Nanobody swaps against a cyanobacterial anti-sigma factor antagonist

The starting design is a nanobody that rests all three CDRs and part of its framework on a largely helical face of the target, an anti-sigma factor antagonist from Cyanobacteriota (possibly one domain of it). All structures here are computed, and every verdict on binding comes from a prediction about the interface, not a measurement.

Target sequence: MNLTMNFQVTVNIDNEIAAIYLSGELTSNTFSEFQEVIEQVSDVNIQKLYLHMEKLTYMSSAGLRVIIFAKQKMGSQVDIYIIGASEMITDTLKKTGFHHSVILQDSI

Starting nanobody: QVQLQESGGGLVQPGGSLRLSCAASGSIDSIIIMGWYRQPPGKQREWVATITFNGLTSYADSVKGRFAISRDNAKNTVYLQMNDLKPEDTAVYYCNAYADDESSWGQGTQVTVSS

The two are predicted to dock like this:
Amino acid sequence: MNLTMNFQVTVNIDNEIAAIYLSGELTSNTFSEFQEVIEQVSDVNIQKLYLHMEKLTYMSSAGLRVIIFAKQKMGSQVDIYIIGASEMITDTLKKTGFHHSVILQDSI
Amino acid sequence: QVQLQESGGGLVQPGGSLRLSCAASGSIDSIIIMGWYRQPPGKQREWVATITFNGLTSYADSVKGRFAISRDNAKNTVYLQMNDLKPEDTAVYYCNAYADDESSWGQGTQVTVSS
Repeated sequence: MNLTMNFQVTVNIDNEIAAIYLSGELTSNTFSEFQEVIEQVSDVNIQKLYLHMEKLTYMSSAGLRVIIFAKQKMGSQVDIYIIGASEMITDTLKKTGFHHSVILQDSI
Repeated sequence: QVQLQESGGGLVQPGGSLRLSCAASGSIDSIIIMGWYRQPPGKQREWVATITFNGLTSYADSVKGRFAISRDNAKNTVYLQMNDLKPEDTAVYYCNAYADDESSWGQGTQVTVSS
């Protein structure tokens, strides 16, 4: 079976750094899988969280809500990086002012 | 659709205080972020402060320690307490809300800091 659109999230935690890789569309129908990974990561003592969005083609407000949830849950001690997000996604973060609460980068 | 109404602007001397209010109506349950922006005379609109649906607050460096954003959920109102005001704080202050993949803006309220 070939799917034309899939949301996938994977996570790697090493040396107090968590890296989450997002692909596909992050929407009200798919956000819960991302939120479960955020909850898993929040149970670990980390200092940096990388959200890899190089393969993320769309993010709705439901997806942004999960990132906001992550920032509150992990606290001011954890730096959250957003890596390789599309112009549409970065523009949304900038328009809301939330880009001041995370670190936007093209790459690591 | 969210509608926003600012109030509380005015003329104040340097060192003074003002409290801005932003009342939200319409589709308010979908709001995930509200914030304050300002547009100084002849300059681009700039970010001032943000409050998220879950209470996380953030501030521009230029206002940290002087301004405080807060929310009264019962009144669906966000406030900006501005203390130790300086002439460079003179601007039209705009309320913003992000909901349902859209930004909504108020009409703005003028703050003038002048001796």

Numbering runs sequentially along each chain, without an antibody scheme. In CDR1, I32 lies against target S61, L64 and R65, and I33 against target I68, T96 and F98. In CDR2, T52 and F53 also cover target I68, while N54 hydrogen-bonds to target Q72. CDR3 places Y98 on target L64, T92 and T96, and D101 by target S60 and S61. Framework Y37 and W47 meet target K95 and H100, respectively. Each candidate is made from, and compared with, the best design so far, called the reference.

1. With T52V, predicted affinity decreases sharply. The threonine packs against target I68 and F98, but with valine the model finds no reliable placement for the nanobody. There are thus no new contacts to explain why exchanging a hydroxyl for a methyl costs so much.

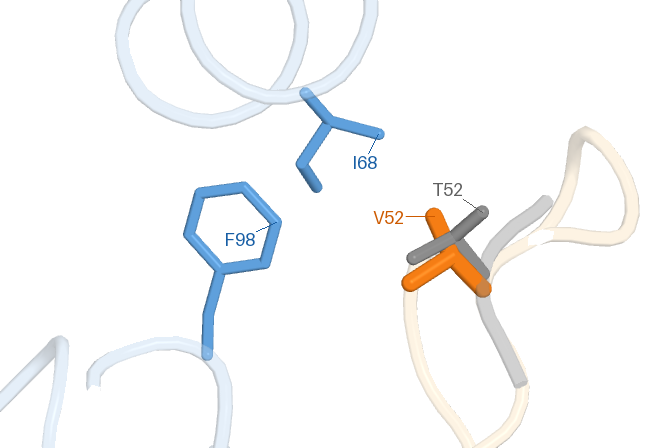
Binder T52V beside target I68 and F98, with the old side chain gray, the new one orange and target residues blue. Here and below, any dashes link polar atoms that lie close in one sampled model; the discussion ignores those that don't recur across predictions.

2. S58K gives a better predicted binder. The serine's hydrogen bond to target S101 gives way to lysine packing on target H100, a neighbor that the longer side chain presumably reaches more easily. This candidate becomes the reference.

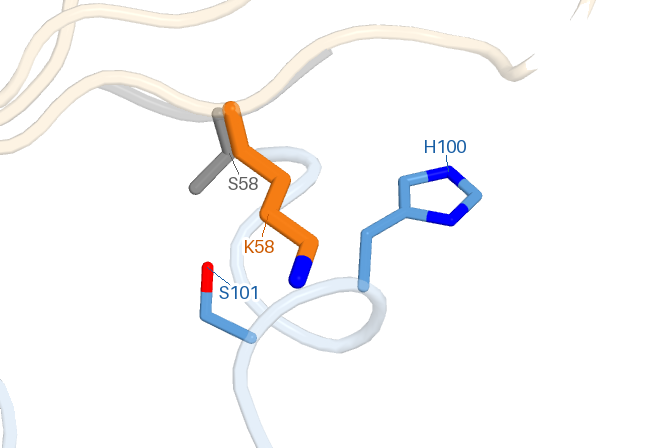
Binder S58K with target H100 and S101.

3. When T50H and N54V come together, the modelled interface deteriorates badly. T50 only grazes target T96 and G97, whereas histidine packs on target F98 and hydrogen-bonds to target S101 and the G97 backbone. Valine still touches target Q72 but loses the asparagine's hydrogen bonds, and binder I32 and Y98 also shed contacts. Those losses may outweigh the gains, though the two swaps cannot be separated.

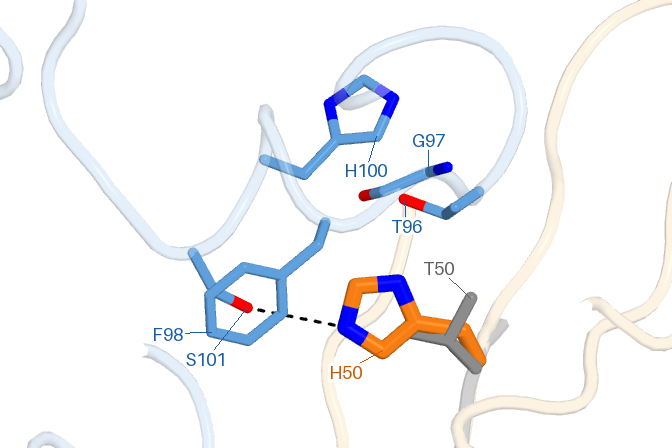
Binder T50H with target T96, G97, F98, H100 and S101.

4. Predicted affinity is much lower with F53A. The ring covers target R65 and I68, and alanine keeps no steady hold on either. Binder S30 gains a backbone hydrogen bond to target R65, while I32 leaves target S61. The likely cost is the missing nonpolar cover over the helix.

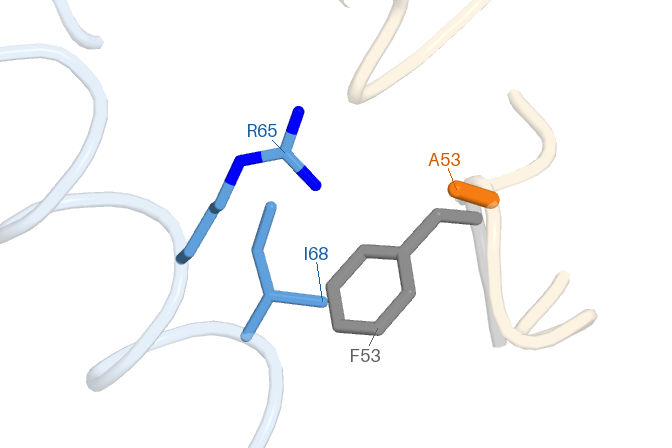
Binder F53A with target R65 and I68.

5. Pairing I32L with M34T increases predicted affinity. Leucine sits on target S61, L64 and R65 just as isoleucine does, and neither residue at 34 steadily touches the target. The contacts do not explain the gain or assign it to either swap. Both pass into the reference.

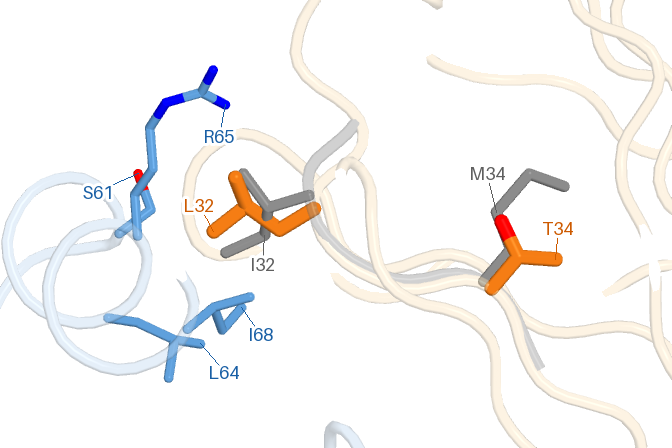
Binder I32L and M34T with target S61, L64, R65 and I68.

6. F53D is predicted to be very harmful. Aspartate forms a salt bridge with target R65 but gives up the ring's packing on that arginine and on target I68. An exposed charge pair, competing with water, seems a poor substitute for buried nonpolar surface.

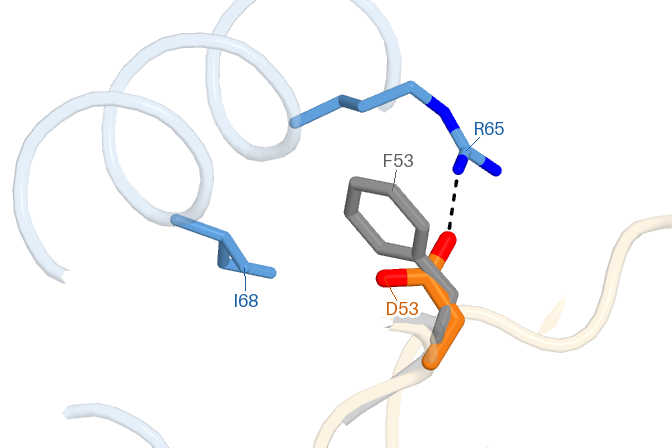
Binder F53D with target R65 and I68.

7. The candidate carrying N54Q and D100Y is a far poorer predicted binder. In the reference, N54 hydrogen-bonds to target Q72 and the target I68 backbone. Glutamine merely packs on target F69 and Q72, and binder L56 slips off Q72. Binder position 100 goes from brushing target S61 to no steady contact. The lost bonds are a plausible cause, but the tyrosine may share the blame.

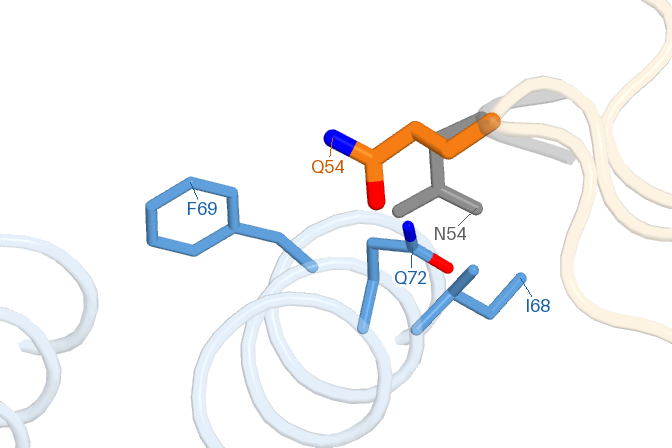
Binder N54Q with target I68, F69 and Q72.

8. The modelled interface improves with S103L. Serine scarcely reaches target K95, while leucine packs against it, probably using the hydrocarbon stretch of the lysine as a nonpolar surface. Binder Y98 also picks up target S61. The swap is carried forward.

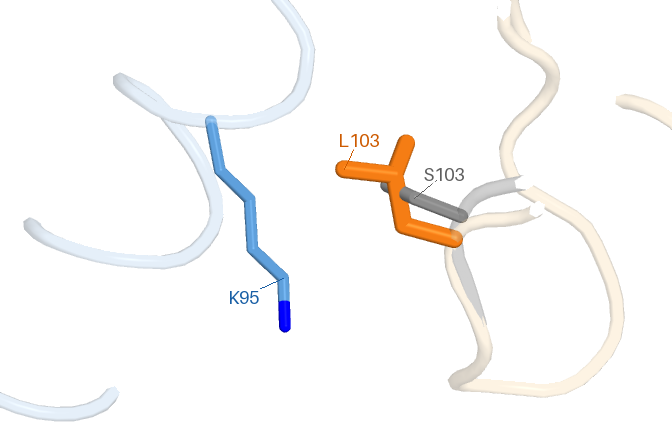
Binder S103L with target K95.

9. Y98F is predicted to be harmless, with no clear gain. Phenylalanine keeps the packing on target L64, T92 and T96 and lets go of target S61, which binder D101 now packs against. The hydroxyl appears dispensable, though the reference retains tyrosine.

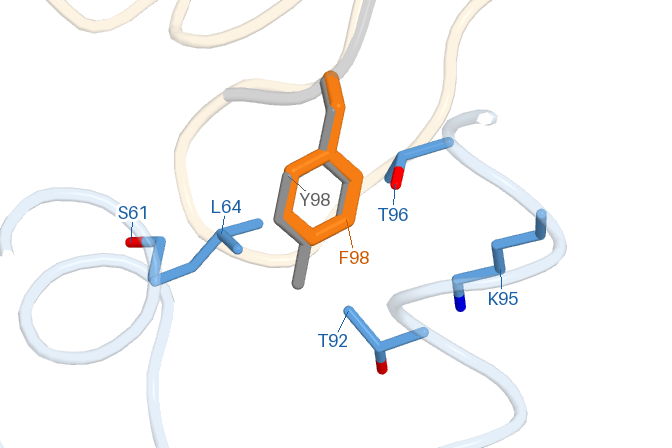
Binder Y98F with target S61, L64, T92, K95 and T96.

10. Y98S lowers predicted affinity. Of the tyrosine's partners, target S61, L64, T92 and T96, serine reaches only T96, and new packing of binder D101 on S61 does not compensate. Read alongside the phenylalanine, this suggests that the ring does the useful work.

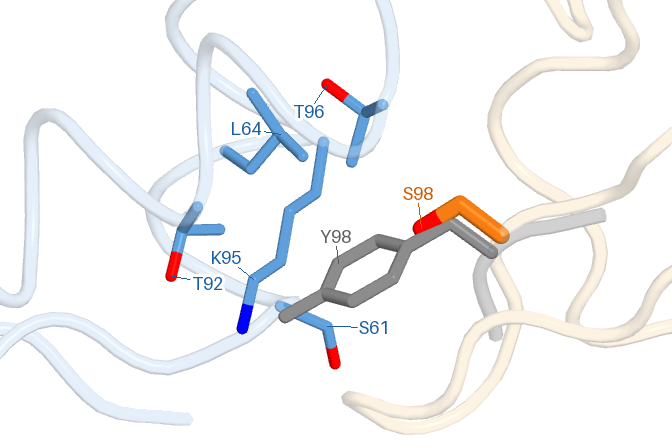
Binder Y98S with target S61, L64, T92, K95 and T96.

11. For N54Y with Y98T, predicted affinity decreases steeply. Tyrosine at 54 trades the asparagine's hydrogen bonds for packing on target F69 and Q72, and binder L56 loses Q72. Threonine at 98, like serine, holds only target T96. Both changes could contribute, since separate parts of the interface lose contacts at once.

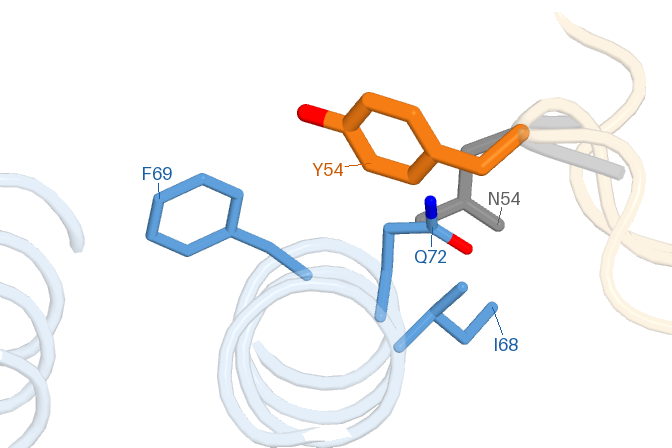
Binder N54Y with target I68, F69 and Q72.

12. Combining I33N and F53Q makes a much poorer predicted binder. Asparagine hydrogen-bonds to the target T96 backbone but abandons the isoleucine's packing on target I68, T96 and F98. Glutamine only skims target R65, where the ring covers both R65 and I68. Binder N54, Y98 and D101 lose contacts too. Together, these polar side chains seem ill suited to a greasy patch.

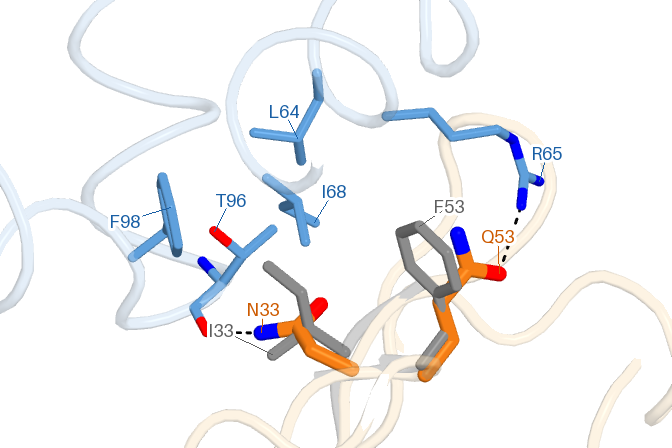
Binder I33N and F53Q with target L64, R65, I68, T96 and F98.

13. F53P and Y98W are jointly predicted to be highly harmful. Proline loses the hold on target R65 and I68. Tryptophan hydrogen-bonds to target S61 and packs on T92, K95 and T96, but leaves L64. Binder T52 and D101 gain hydrogen bonds, while N54 loses some and T52 comes off target F98. Removing the ring at 53 could be enough to explain this, so the tryptophan's own effect is unknown.

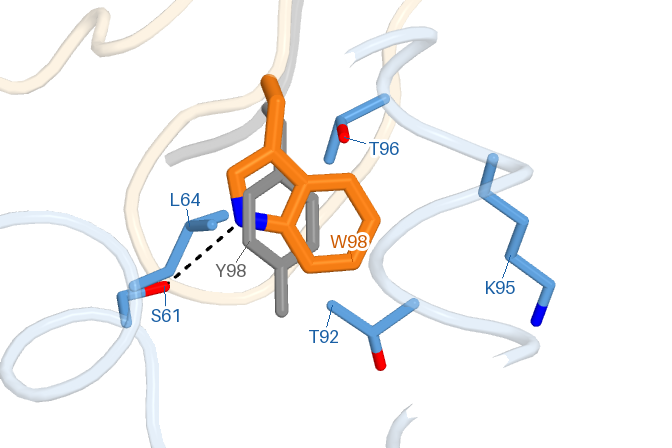
Binder Y98W with target S61, L64, T92, K95 and T96.

14. Under T52I plus D101Q, the modelled interface deteriorates severely. Isoleucine keeps the threonine's partners, target I68 and F98, and glutamine, like aspartate, packs on target S60 and hydrogen-bonds to S61. The visible losses lie elsewhere: binder N54 gives up its backbone-mediated bonds, and Y98 leaves target S61. A shift in CDR2 may be involved, but neither swap is isolated.

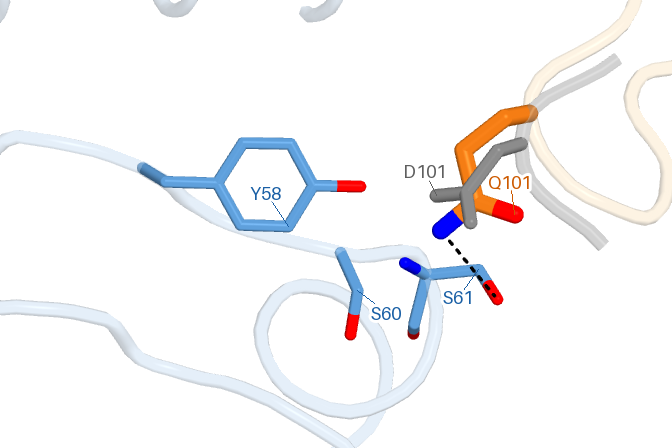
Binder D101Q with target Y58, S60 and S61.

15. Predicted affinity is lower for N54W with L56Y. Tryptophan spreads over target R65, I68, F69 and Q72 without the asparagine's hydrogen bonds. Tyrosine keeps the leucine's contact with target K71, adds target S101 and replaces packing on Q72 with a backbone hydrogen bond. Binder L32 loses target L64 and F53 loses target I68, suggesting that the added bulk displaces existing packing.

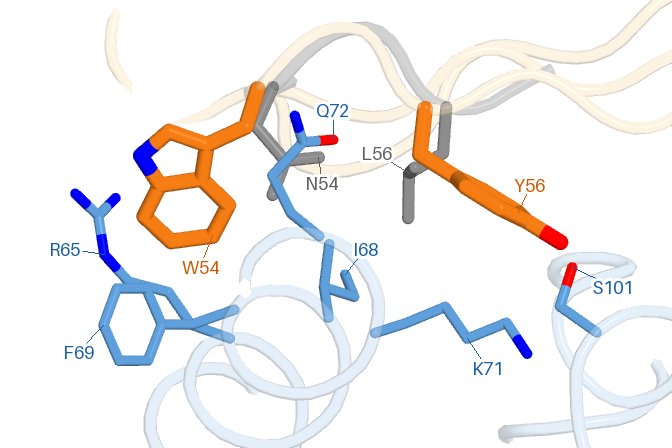
Binder N54W and L56Y with target R65, I68, F69, K71, Q72 and S101.

16. K58R leaves predicted affinity essentially unchanged. In the present reference, lysine only brushes target H100 and S101. Arginine hydrogen-bonds to the H100 backbone, while binder Y98 loses target S61. Either long, basic side chain seems acceptable, and lysine stays.

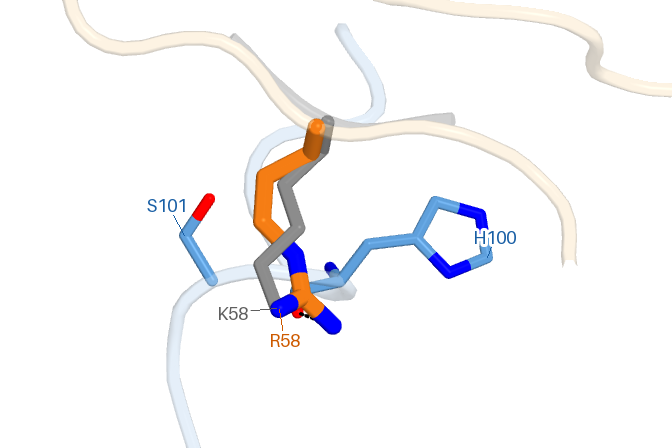
Binder K58R with target H100 and S101.

17. F53W yields an equally good predicted binder, or nearly so. The indole covers target R65 and I68 as the phenyl ring does, supporting the idea that an aromatic face is what counts here. The reference keeps phenylalanine.

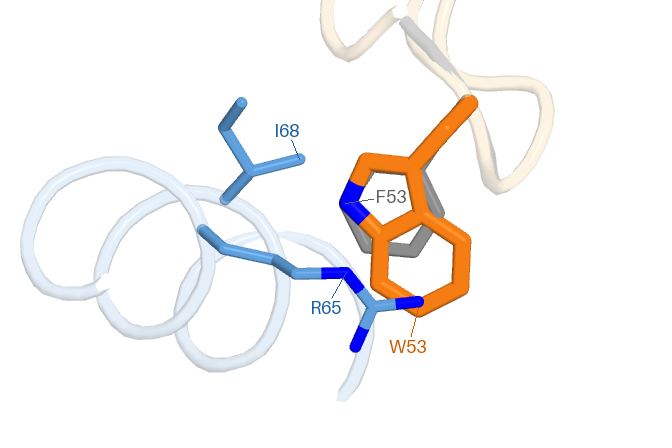
Binder F53W with target R65 and I68.

18. With T52M, the modelled interface holds about level, and threonine is retained. Methionine packs on the same target I68 and F98, so a hydroxyl is evidently not required. Its flexible chain may fit where the branched valine and isoleucine do not, although isoleucine appears only alongside another swap.

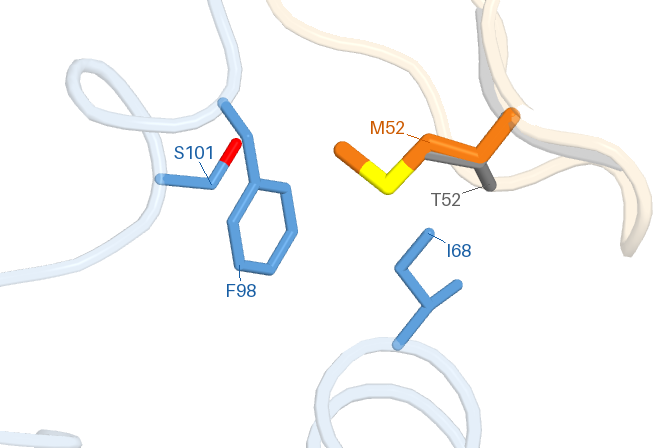
Binder T52M with target I68, F98 and S101.

The best design overall is candidate 8, carrying I32L, M34T, S58K and S103L. Its interface is modelled with confidence, and its predicted affinity is far higher than that of the start.

Final nanobody: QVQLQESGGGLVQPGGSLRLSCAASGSIDSILITGWYRQPPGKQREWVATITFNGLTKYADSVKGRFAISRDNAKNTVYLQMNDLKPEDTAVYYCNAYADDELSWGQGTQVTVSS

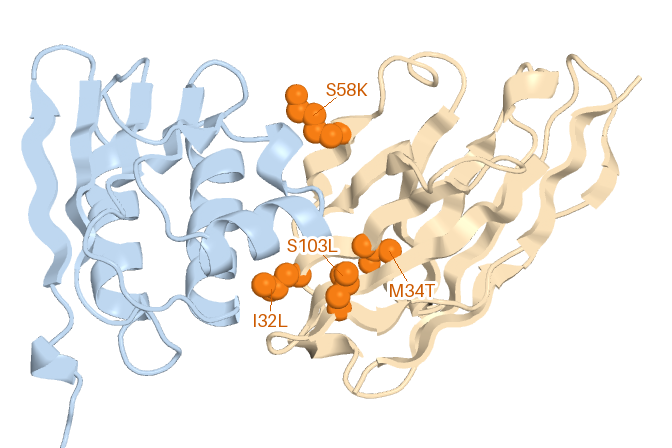
The final complex, with the target pale blue, the binder pale orange and side chains that differ from the start as orange spheres.

For this target, the predictions favor nonpolar cover over the helical patch around its L64, R65, I68, T96 and F98. On the binder, that means an aromatic at 53 (phenylalanine or tryptophan), a ring at 98 (tyrosine or phenylalanine), and threonine or methionine at 52. Aliphatic residues at 32 and 33 complete the cover, though the evidence for them, as for T34, comes from paired swaps.

Around that core, the models favor binder N54, hydrogen-bonded to target Q72 and the I68 backbone; every candidate replacing it fares worse, always with a second swap present. At the rim they prefer lysine or arginine at binder 58, near target H100, and leucine at binder 103, against target K95. They argue against small or polar replacements for the rings, against valine at 52, and against trading established packing for a new salt bridge or hydrogen bond.